Scientist: How does a small protein grip a site that mixes a strand edge, greasy helical patches and closely spaced opposite charges? That is the problem posed by chorismate lyase from Aliikangiella.

Target sequence: MNPQILALLCDRGSLTGRFKQVMGATPRLTKLSQGMQFVSPLERRVLGIRPRQMALVREIKMGKGEQNWLFARTVVPLRTLTGVARRISMLNDTPIGKILFGRHGAARSSMHVELTLDYPRSVAQFDLPTDQLLWQRRSIFEFDSGPLMVREVFLPDCPIYES

Starting minibinder, 77 residues: MPPDTLLGRVTITLTDDPGDSVTAHLRIRDPDGRVLGILDLHFTQRPRRSEAALIAFDERIAERIITEARAVLAAHA

In silico complex, binder last:
């Protein structure tokens, strides 16, 4: 693996800025869905969400032209949706990074990186083979009001797979 | 291009520690899922945080992870 690609996967800042630097282009963001949903057992365990509690879920894609580079799923517990983090519910096509890394943003407490089949069900909309391994990042951000999780799946058209 | 199957068996967790330090927690597995190694790699970031310095720091983390994971996998080949 090229060290610059792994550094992108492990980047602790804004991924949009890193795509510009490494790929030579800023990808376009498209909102796929946003609303209150029940979440996965992994998401409940890590975020402390009870099985019958809903959370705000935001799903987006990023890409260039016909290529889809990234799928992102943000899970925000209801207790977190206050103060600065409440603004997440108001996003449309704006990257969440403007809230996460802004002046009153959040601290990233951890980032998990894995090549895996265990990605969100919504990734199926991209018509992937059943056994397609993809790079996934899972980050926890801590606001004063509570945590949230961002899951990022690097889709097959992402240039990181081209070497 | 298929992913590097040896490196595809590495799970990486990065934690941001106090004092601009980072710990990389690696779990390295064989194709059958058997754990071959568990490593904690510690990095201290430079006090001055230009964009170039942050990128160089991330690249050093990545290079170290690749080196250590390959050494574990090679020892069990």
């Amino acid at each position: 693996m090229n060290p610059q690609i792994l550094a992108l996967l492990c980047d602790r800042g804004s991924l949009t800025g890193r795509f510009k630097q490494v790929m030579g282009a800023t990808p376009r963001l498209t909102k796929l869905s946003q609303g209150m949903q029940f979440v996965s057992p992994l998401e409940r365990r890590v975020l402390g969400i009870r099985p019958r509690q809903m959370a705000l879920v935001r799903e987006i894609k990023m890409g260039k032209g016909e290529q889809n580079w990234l799928f992102a799923r943000t899970v925000v517990p209801l207790r977190t949706l206050t103060g600065v983090a409440r603004r997440i519910s108001m996003l449309n096509d704006t990257p969440i990074g403007k809230i996460l890394f802004g002046r009153h943003g959040a601290a990233r407490s951890s980032m998990h990186v894995e090549l895996t089949l265990d990605y969100p069900r919504s990734v199926a909309q991209f018509d992937l083979p059943t056994d397609q391994l993809l790079w996934q990042r899972r980050s926890i951000f801590e606001f004063d009001s509570g945590p949230l999780m961002v899951r990022e799946v690097f889709l097959p058209d992402c240039p990181i797979y081209e070497s | 291009m298929p992913p590097d199957t040896l490196l595809g068996r590495v799970t990486i967790t990065l934690t941001d520690d106090p004092g601009d330090s980072v710990t990389a927690h690696l779990r390295i597995r064989d194709p059958d899922g058997r754990v071959l190694g568990i490593l904690d790699l510690h990095f201290t970031q430079r006090p001055r945080r230009s964009e170039a310095a942050l990128i160089a720091f991330d690249e050093r983390i990545a290079e170290r992870i690749i080196t250590e994971a390959r050494a574990v996998l090679a020892a069990h080949a």

Colleague: The binder lays its first strand along the target's strand and its second helix against the target's helices. All structures and binding outcomes here are computed, not measured.

Scientist: Take binder mutations Thr11 to Ala, Asp16 to Thr and Leu54 to Glu. Thr11 touches target His112, Asp16 pairs with target Arg12, and Leu54 has no steady partner. Weaker or stronger binding?

Colleague: Stronger, in the prediction, making this the running best. Ala11 meets target Glu114, Thr16 makes little contact, and Glu54 takes over the salt bridge to Arg12, perhaps from a better angle.

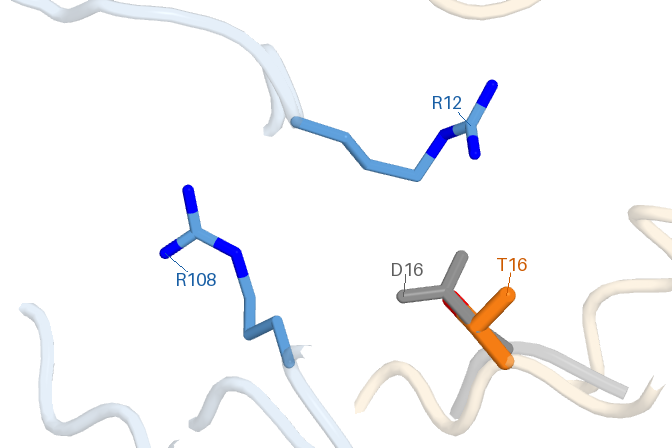
Asp16 to Thr near target Arg12 and Arg108, with the old side chain gray, the new orange and target residues blue. Here and below, any dashes link polar atoms that lie close in one sampled model; the description keeps to bonds found in a majority of the models.

Scientist: Ile55 grazes target Arg18 and Gln21; Asp58 bridges to target Arg12 but sits near target Asp11. How does binding shift with Ile55 to Gln and Asp58 to Ala?

Colleague: Predicted binding shifts upward, and both carry forward. Gln55 lies against Arg18 and hydrogen-bonds to Gln21, while Ala58 nestles against target Ala7 and Asp11. Removing acid-to-acid repulsion plausibly helps.

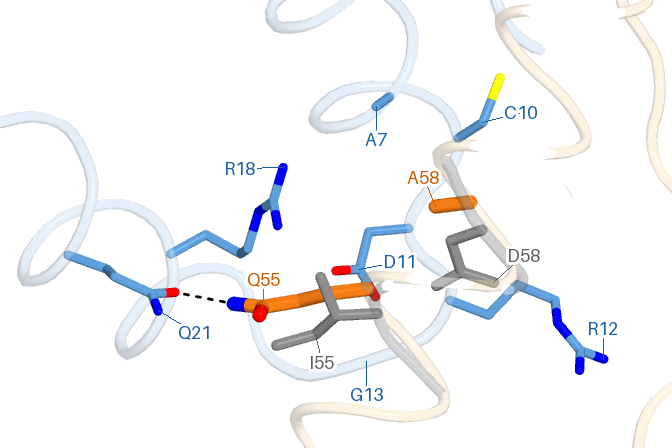
Asp58 to Ala and Ile55 to Gln near target Asp11, Arg12, Arg18 and Gln21.

Scientist: Should Ser21 to Arg, His42 to Pro and Ile65 to Val be avoided? Only Ile65 has a steady partner, target Leu6.

Colleague: No, they boost predicted binding and stay. Val65 still meets Leu6, the others remain out of contact, and binder Gln55 gains a hydrogen bond to target Arg18. The cause is unclear.

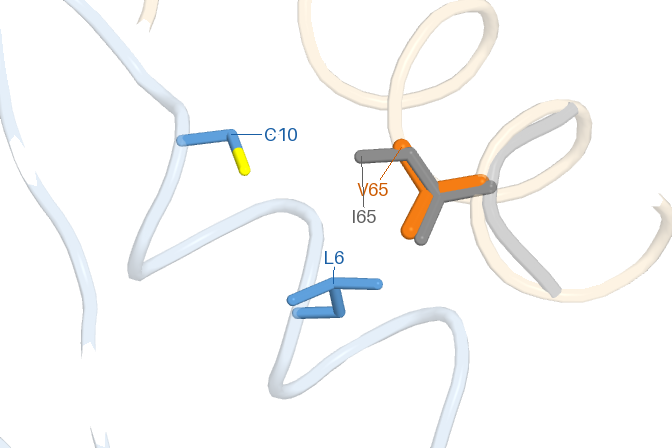
Ile65 to Val beside target Leu6 and Cys10.

Scientist: Asp4 grazes target Asn2, Ala11 touches target Glu114, and Ile12 contacts target Leu6 while pairing backbones with Val113. The effect of Asp4 to Leu, Ala11 to Ser and Ile12 to Phe?

Colleague: Neutral, as modelled, so the running best stands. Phe12 adds packing against target Cys10 and Val113, but binder Gln55 loses its bond to target Arg18. Gains and losses may cancel.

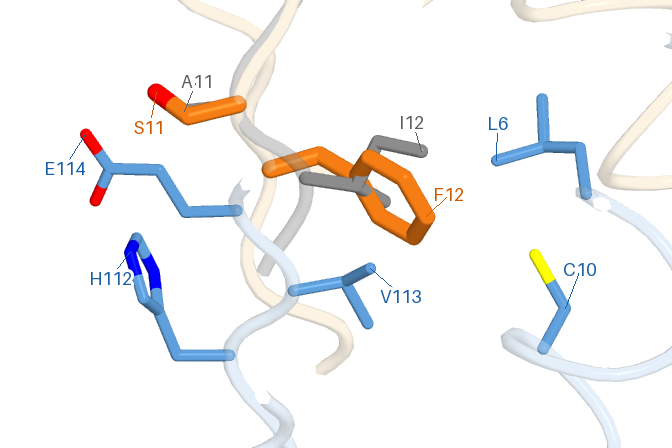
Ile12 to Phe and Ala11 to Ser near target Leu6, Cys10, Val113 and Glu114.

Scientist: Would Thr13 to Gln, Leu14 to Met and Ala62 to Tyr be a step backward? Thr13 hydrogen-bonds to target His112, Leu14 contacts target Cys10 and Met111, and Ala62 faces target Leu6 and Ala7.

Colleague: Yes, predicted binding worsens sharply, with no reliable docked arrangement. Tyrosine may not fit where alanine sat, though either strand mutation could be responsible.

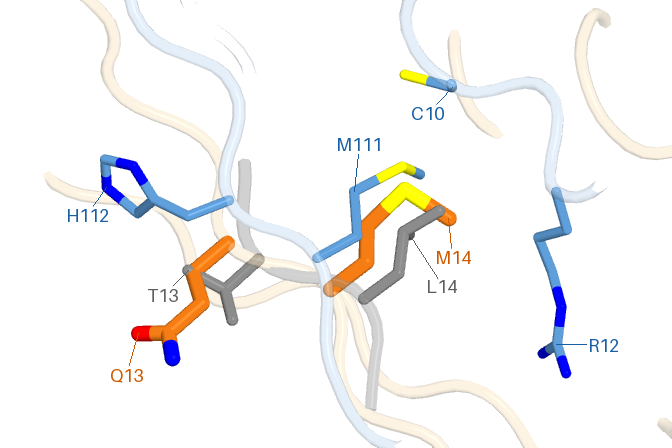
Leu14 to Met and Thr13 to Gln near target Cys10, Met111 and His112.

Scientist: Ala58 to Asp, Ile61 to Leu, Val65 to Ile: good idea or bad? They currently touch target Ala7 and Asp11, Cys10, and Leu6, respectively.

Colleague: Bad; predicted binding drops steeply. Asp58 again confronts Asp11, Leu61 hardly reaches Cys10, and binder Glu54 loses its salt bridge to target Arg12. Repulsion is a likely contributor.

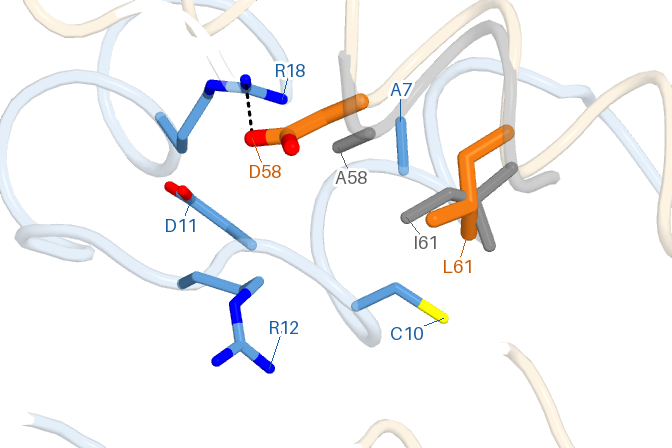
Ala58 to Asp and Ile61 to Leu near target Ala7, Cys10 and Asp11.

Scientist: Do Asp4 to Glu, Ile28 to Phe and Pro47 to Gly weaken or strengthen binding? Asp4 brushes target Asn2; the others have no steady contact.

Colleague: They strengthen it computationally, giving a new running best. Glu4 merely brushes target Met1, but binder Ile12 and Leu14 gain packing on target Cys10 and Arg12. The effect may be indirect.

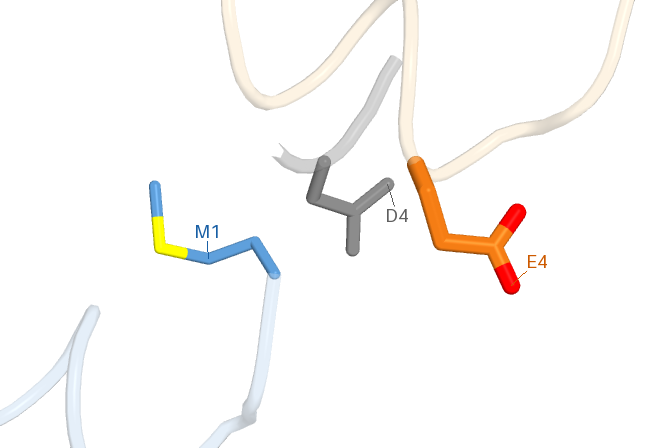
Asp4 to Glu near target Met1, with the old binder overlaid on the new pose.

Scientist: Leu7 touches target Met1. Ile12 and Leu14 rest on target Cys10 and Arg12 and pair with the target's strand. How does binding shift with Leu7 to Arg, Ile12 to Thr and Leu14 to Met?

Colleague: Far downward, in the prediction, with no trustworthy pose. Making two greasy positions polar could explain it, though Met14 also appears in the earlier variant that lacks a pose.

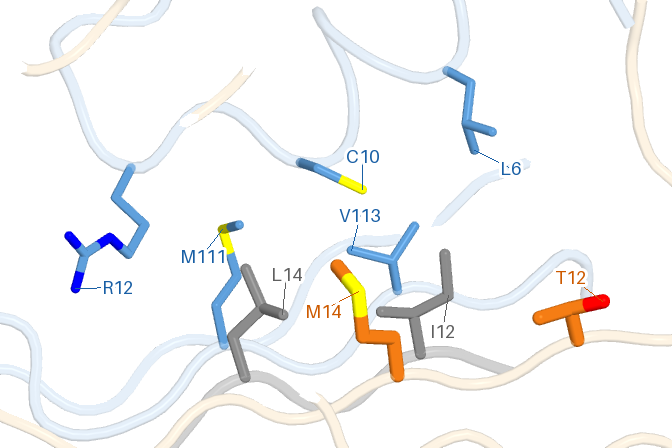
Leu14 to Met and Ile12 to Thr, overlaid on the earlier pose near target Cys10, Arg12 and Val113.

Scientist: Should Ile12 to Phe, Arg49 to Glu and Phe57 to Met be avoided? Ile12 touches target Cys10, Arg49 lies near target Arg12, and Phe57 leans on that arginine.

Colleague: Together, yes; predicted binding falls heavily. Phe12 packs broadly, while Glu49 and Met57 find no steady partner. Since Phe12 appears in a neutral variant, the other two are more suspect.

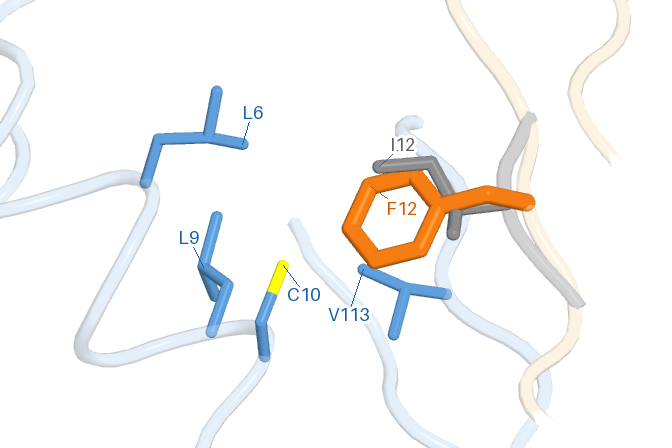
Ile12 to Phe among target Leu6, Leu9, Cys10 and Val113.

Scientist: What's the effect of Leu7 to Met, Val22 to Leu and Glu54 to Gln? Leu7 touches target Met1, Val22 grazes target Arg12, and Glu54 salt-bridges to it.

Colleague: Strongly negative, as modelled. Met7 loosens and Leu22 reaches Arg12. Gln54 hydrogen-bonds to the backbone of target Gly13 but cannot form a salt bridge, probably a poor trade.

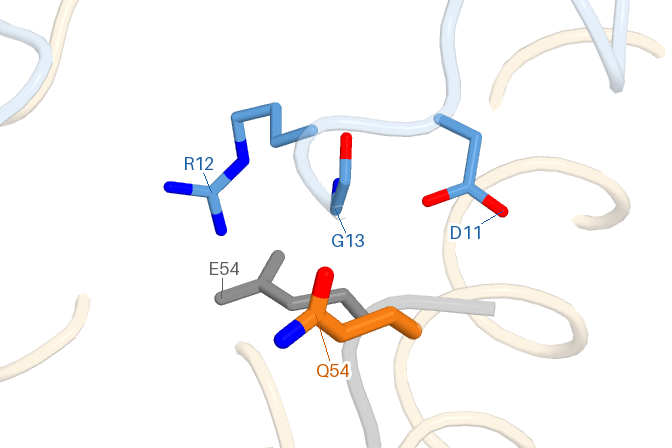
Glu54 to Gln near target Asp11, Arg12 and Gly13.

Scientist: Would Ala11 to Ile, Ala58 to Pro and Ile61 to Val set us back? Ala11 touches target Glu114, Ala58 target Ala7, Cys10 and Asp11, and Ile61 that same cysteine.

Colleague: Yes, predicted binding worsens greatly. Those contacts persist, but binder Thr16 loses hydrogen bonds to target Arg12 and Arg108. Proline, lacking a backbone hydrogen, may distort the helix.

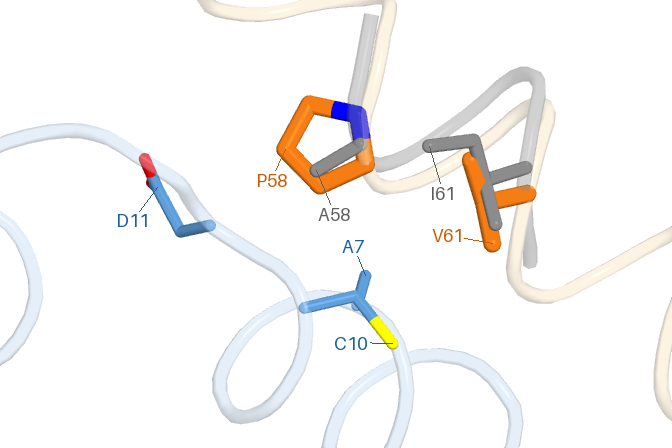
Ala58 to Pro and Ile61 to Val near target Ala7, Cys10 and Asp11.

Scientist: Ala11 to Trp with Thr16 to Tyr: good idea or bad? Ala11 meets target Glu114; Thr16 hydrogen-bonds to target Arg12, Arg108 and Ser109.

Colleague: Bad; predicted binding drops. Both rings touch more of the target, yet the bonds to Arg12 and Arg108 vanish. Extra bulk apparently cannot replace them.

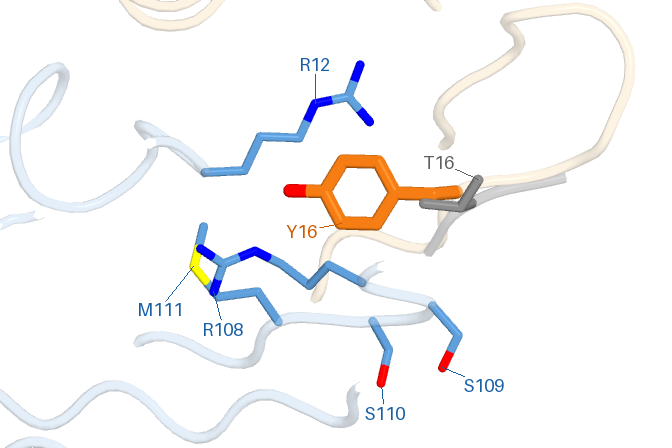
Thr16 to Tyr near target Arg12, Arg108, Ser109 and Ser110.

Scientist: Glu51 grazes target Gly17 and Arg18, Glu59 grazes target Ala7, and Val65 rests on target Leu6. Do Glu51 to Lys, Glu59 to Asp and Val65 to Thr weaken or strengthen binding?

Colleague: They weaken predicted binding greatly, despite a salt bridge from Asp59 to Arg18. Lys51 loses contact, perhaps repelled by that arginine, and Thr65 brings a hydroxyl to greasy Leu6.

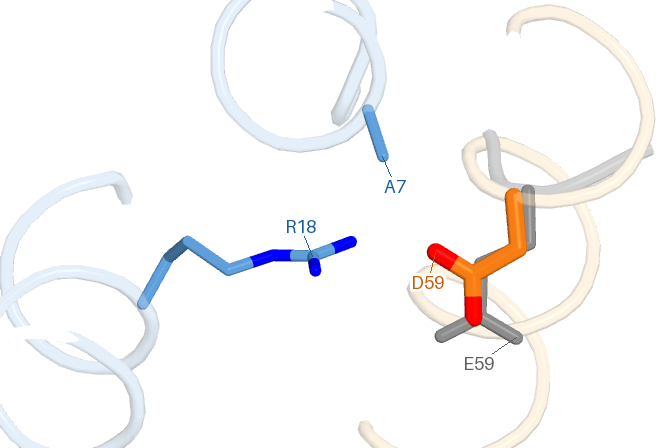
Glu59 to Asp near target Ala7 and Arg18.

Scientist: How does binding shift with Glu4 to Leu, Leu14 to Ser and Glu51 to Leu? Both glutamates only skim the target; Leu14 touches target Arg12 and pairs with Met111.

Colleague: Steeply downward in the model, which finds no dependable pose. Leu4 appears in the neutral variant, so I suspect serine's loss of hydrophobic bulk, without excluding Leu51.

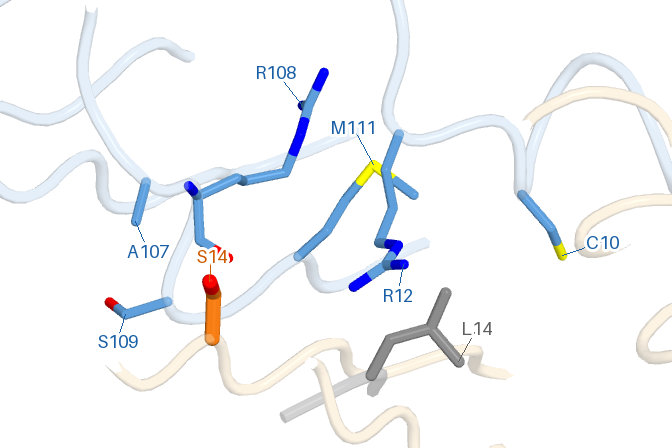
Leu14 to Ser, overlaid on the earlier pose near target Cys10, Arg12 and Met111.

Scientist: Should Asp17 to Arg, Ile38 to Glu and Phe57 to Leu be avoided? Only Phe57 has a steady partner, target Arg12.

Colleague: No, predicted binding rises, and this becomes the running best. Arg17 and Glu38 stay out of contact. Leu57 largely withdraws from Arg12 while binder Glu54 packs against it, perhaps given more room.

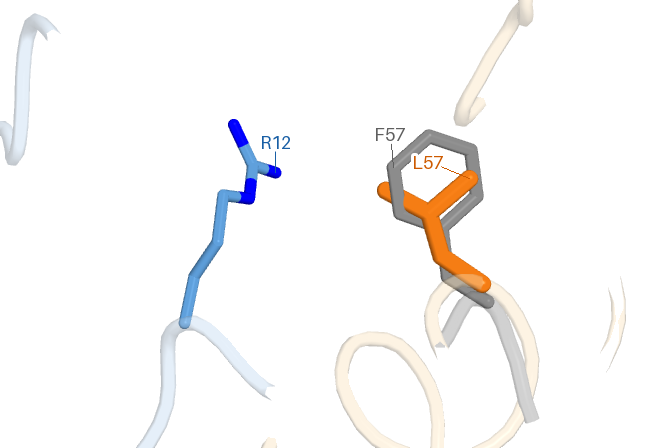
Phe57 to Leu beside target Arg12.

Scientist: What about Pro2 to Thr, Pro3 to Leu and Glu59 to Trp? Neither proline contacts the target steadily, and Glu59 skims target Ala7.

Colleague: Positive, as predicted, and all carry forward. Trp59 covers target Pro3, Gln4 and Ala7, while binder Glu51 gains a backbone bond to target Ser14. Thr2 and Leu3 find no partner, so the broad ring is the likeliest contributor.

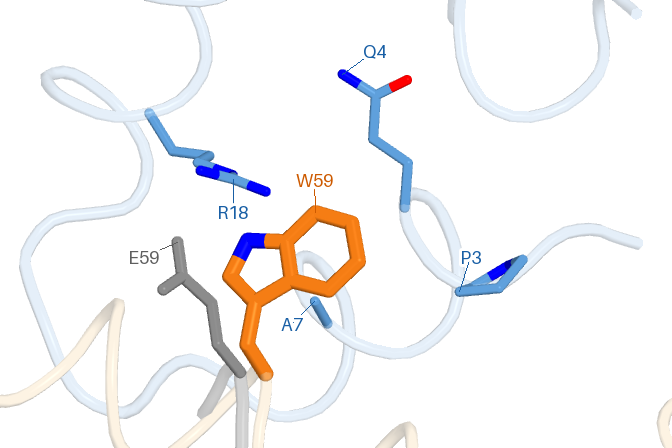
Glu59 to Trp near target Pro3, Gln4 and Ala7.

Scientist: Would Leu14 to Tyr, Val22 to Ile and Trp59 to Tyr be a step backward? Leu14 touches target Cys10 and Arg12, Val22 grazes Arg12, and Trp59 covers that helical patch.

Colleague: Yes, predicted binding worsens. Tyr14 adds a hydrogen bond to Cys10's backbone and Ile22 reaches Arg12, but Tyr59 misses target Pro3. That lost coverage may outweigh the gains.

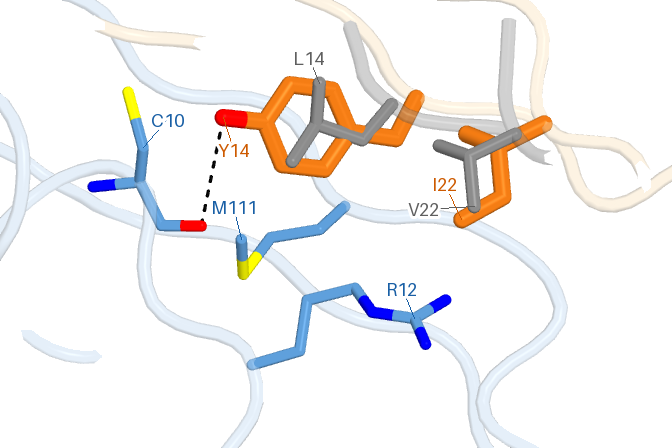
Leu14 to Tyr and Val22 to Ile near target Cys10, Arg12 and Met111.

Scientist: Val10 to Ala, Ile12 to Arg, Trp59 to Phe: good idea or bad? Val10 skims the target's strands, Ile12 pairs with target Val113, and Trp59 spans target Pro3, Gln4 and Ala7.

Colleague: Bad; predicted binding plunges. Arg12 of the binder keeps the pairing but puts charge against target Val113 and Trp135, probably at a cost. Phe59 also misses Pro3, and binder Val65 leaves target Leu6.

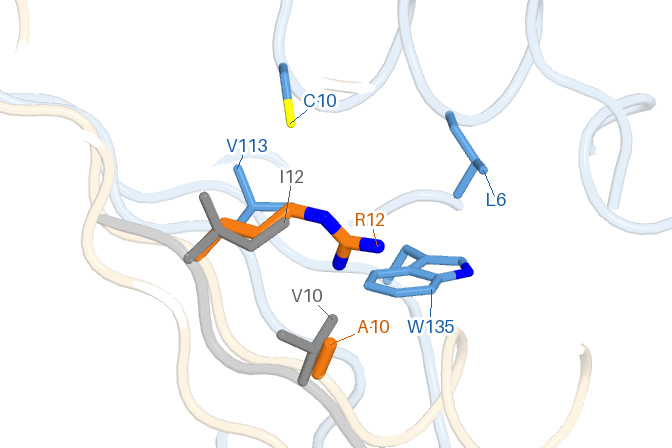
Ile12 to Arg and Val10 to Ala near target Val113 and Trp135.

Scientist: Which design is best overall?

Colleague: The variant that introduces Thr2, Leu3 and Trp59, with a confidently modelled interface and far better predicted binding than the start.

Final sequence: MTLETLLGRVAITLTTRPGDRVTAHLRFRDPDGRVLGELDLPFTQRGRRSEAAEQALAWRIAERVITEARAVLAAHA

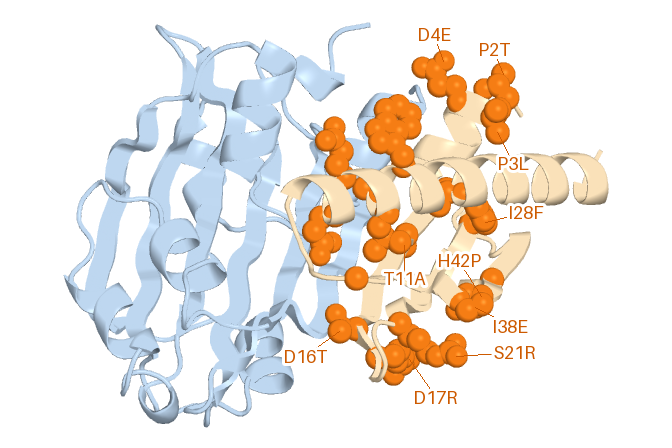
The final complex, with the target pale blue, the binder pale orange and side chains differing from the start as orange spheres.

Scientist: So what does this target want?

Colleague: Mutations come in groups, so individual preferences are inferences. The predictions favor a binder strand paired with target Ser109, Met111 and Val113, carrying a small residue at 11, hydrophobic Ile12 and Leu14, and hydrogen-bonding threonines at 13 and 16.

On the binder's helix, they favor acidic Glu54 for target Arg12, polar Gln55 for target Arg18 and Gln21, and small, uncharged Ala58 beside target Asp11. Trp59 covers the start of the target's first helix, while nonpolar Ile61, Ala62, Val65 and Ile66 lie along its Pro3, Leu6, Ala7 and Cys10.

They disfavor acid or proline at 58, losing the charge at 54, polar residues at 12, replacing Leu14, smaller rings at 59, and bulk that costs existing hydrogen bonds.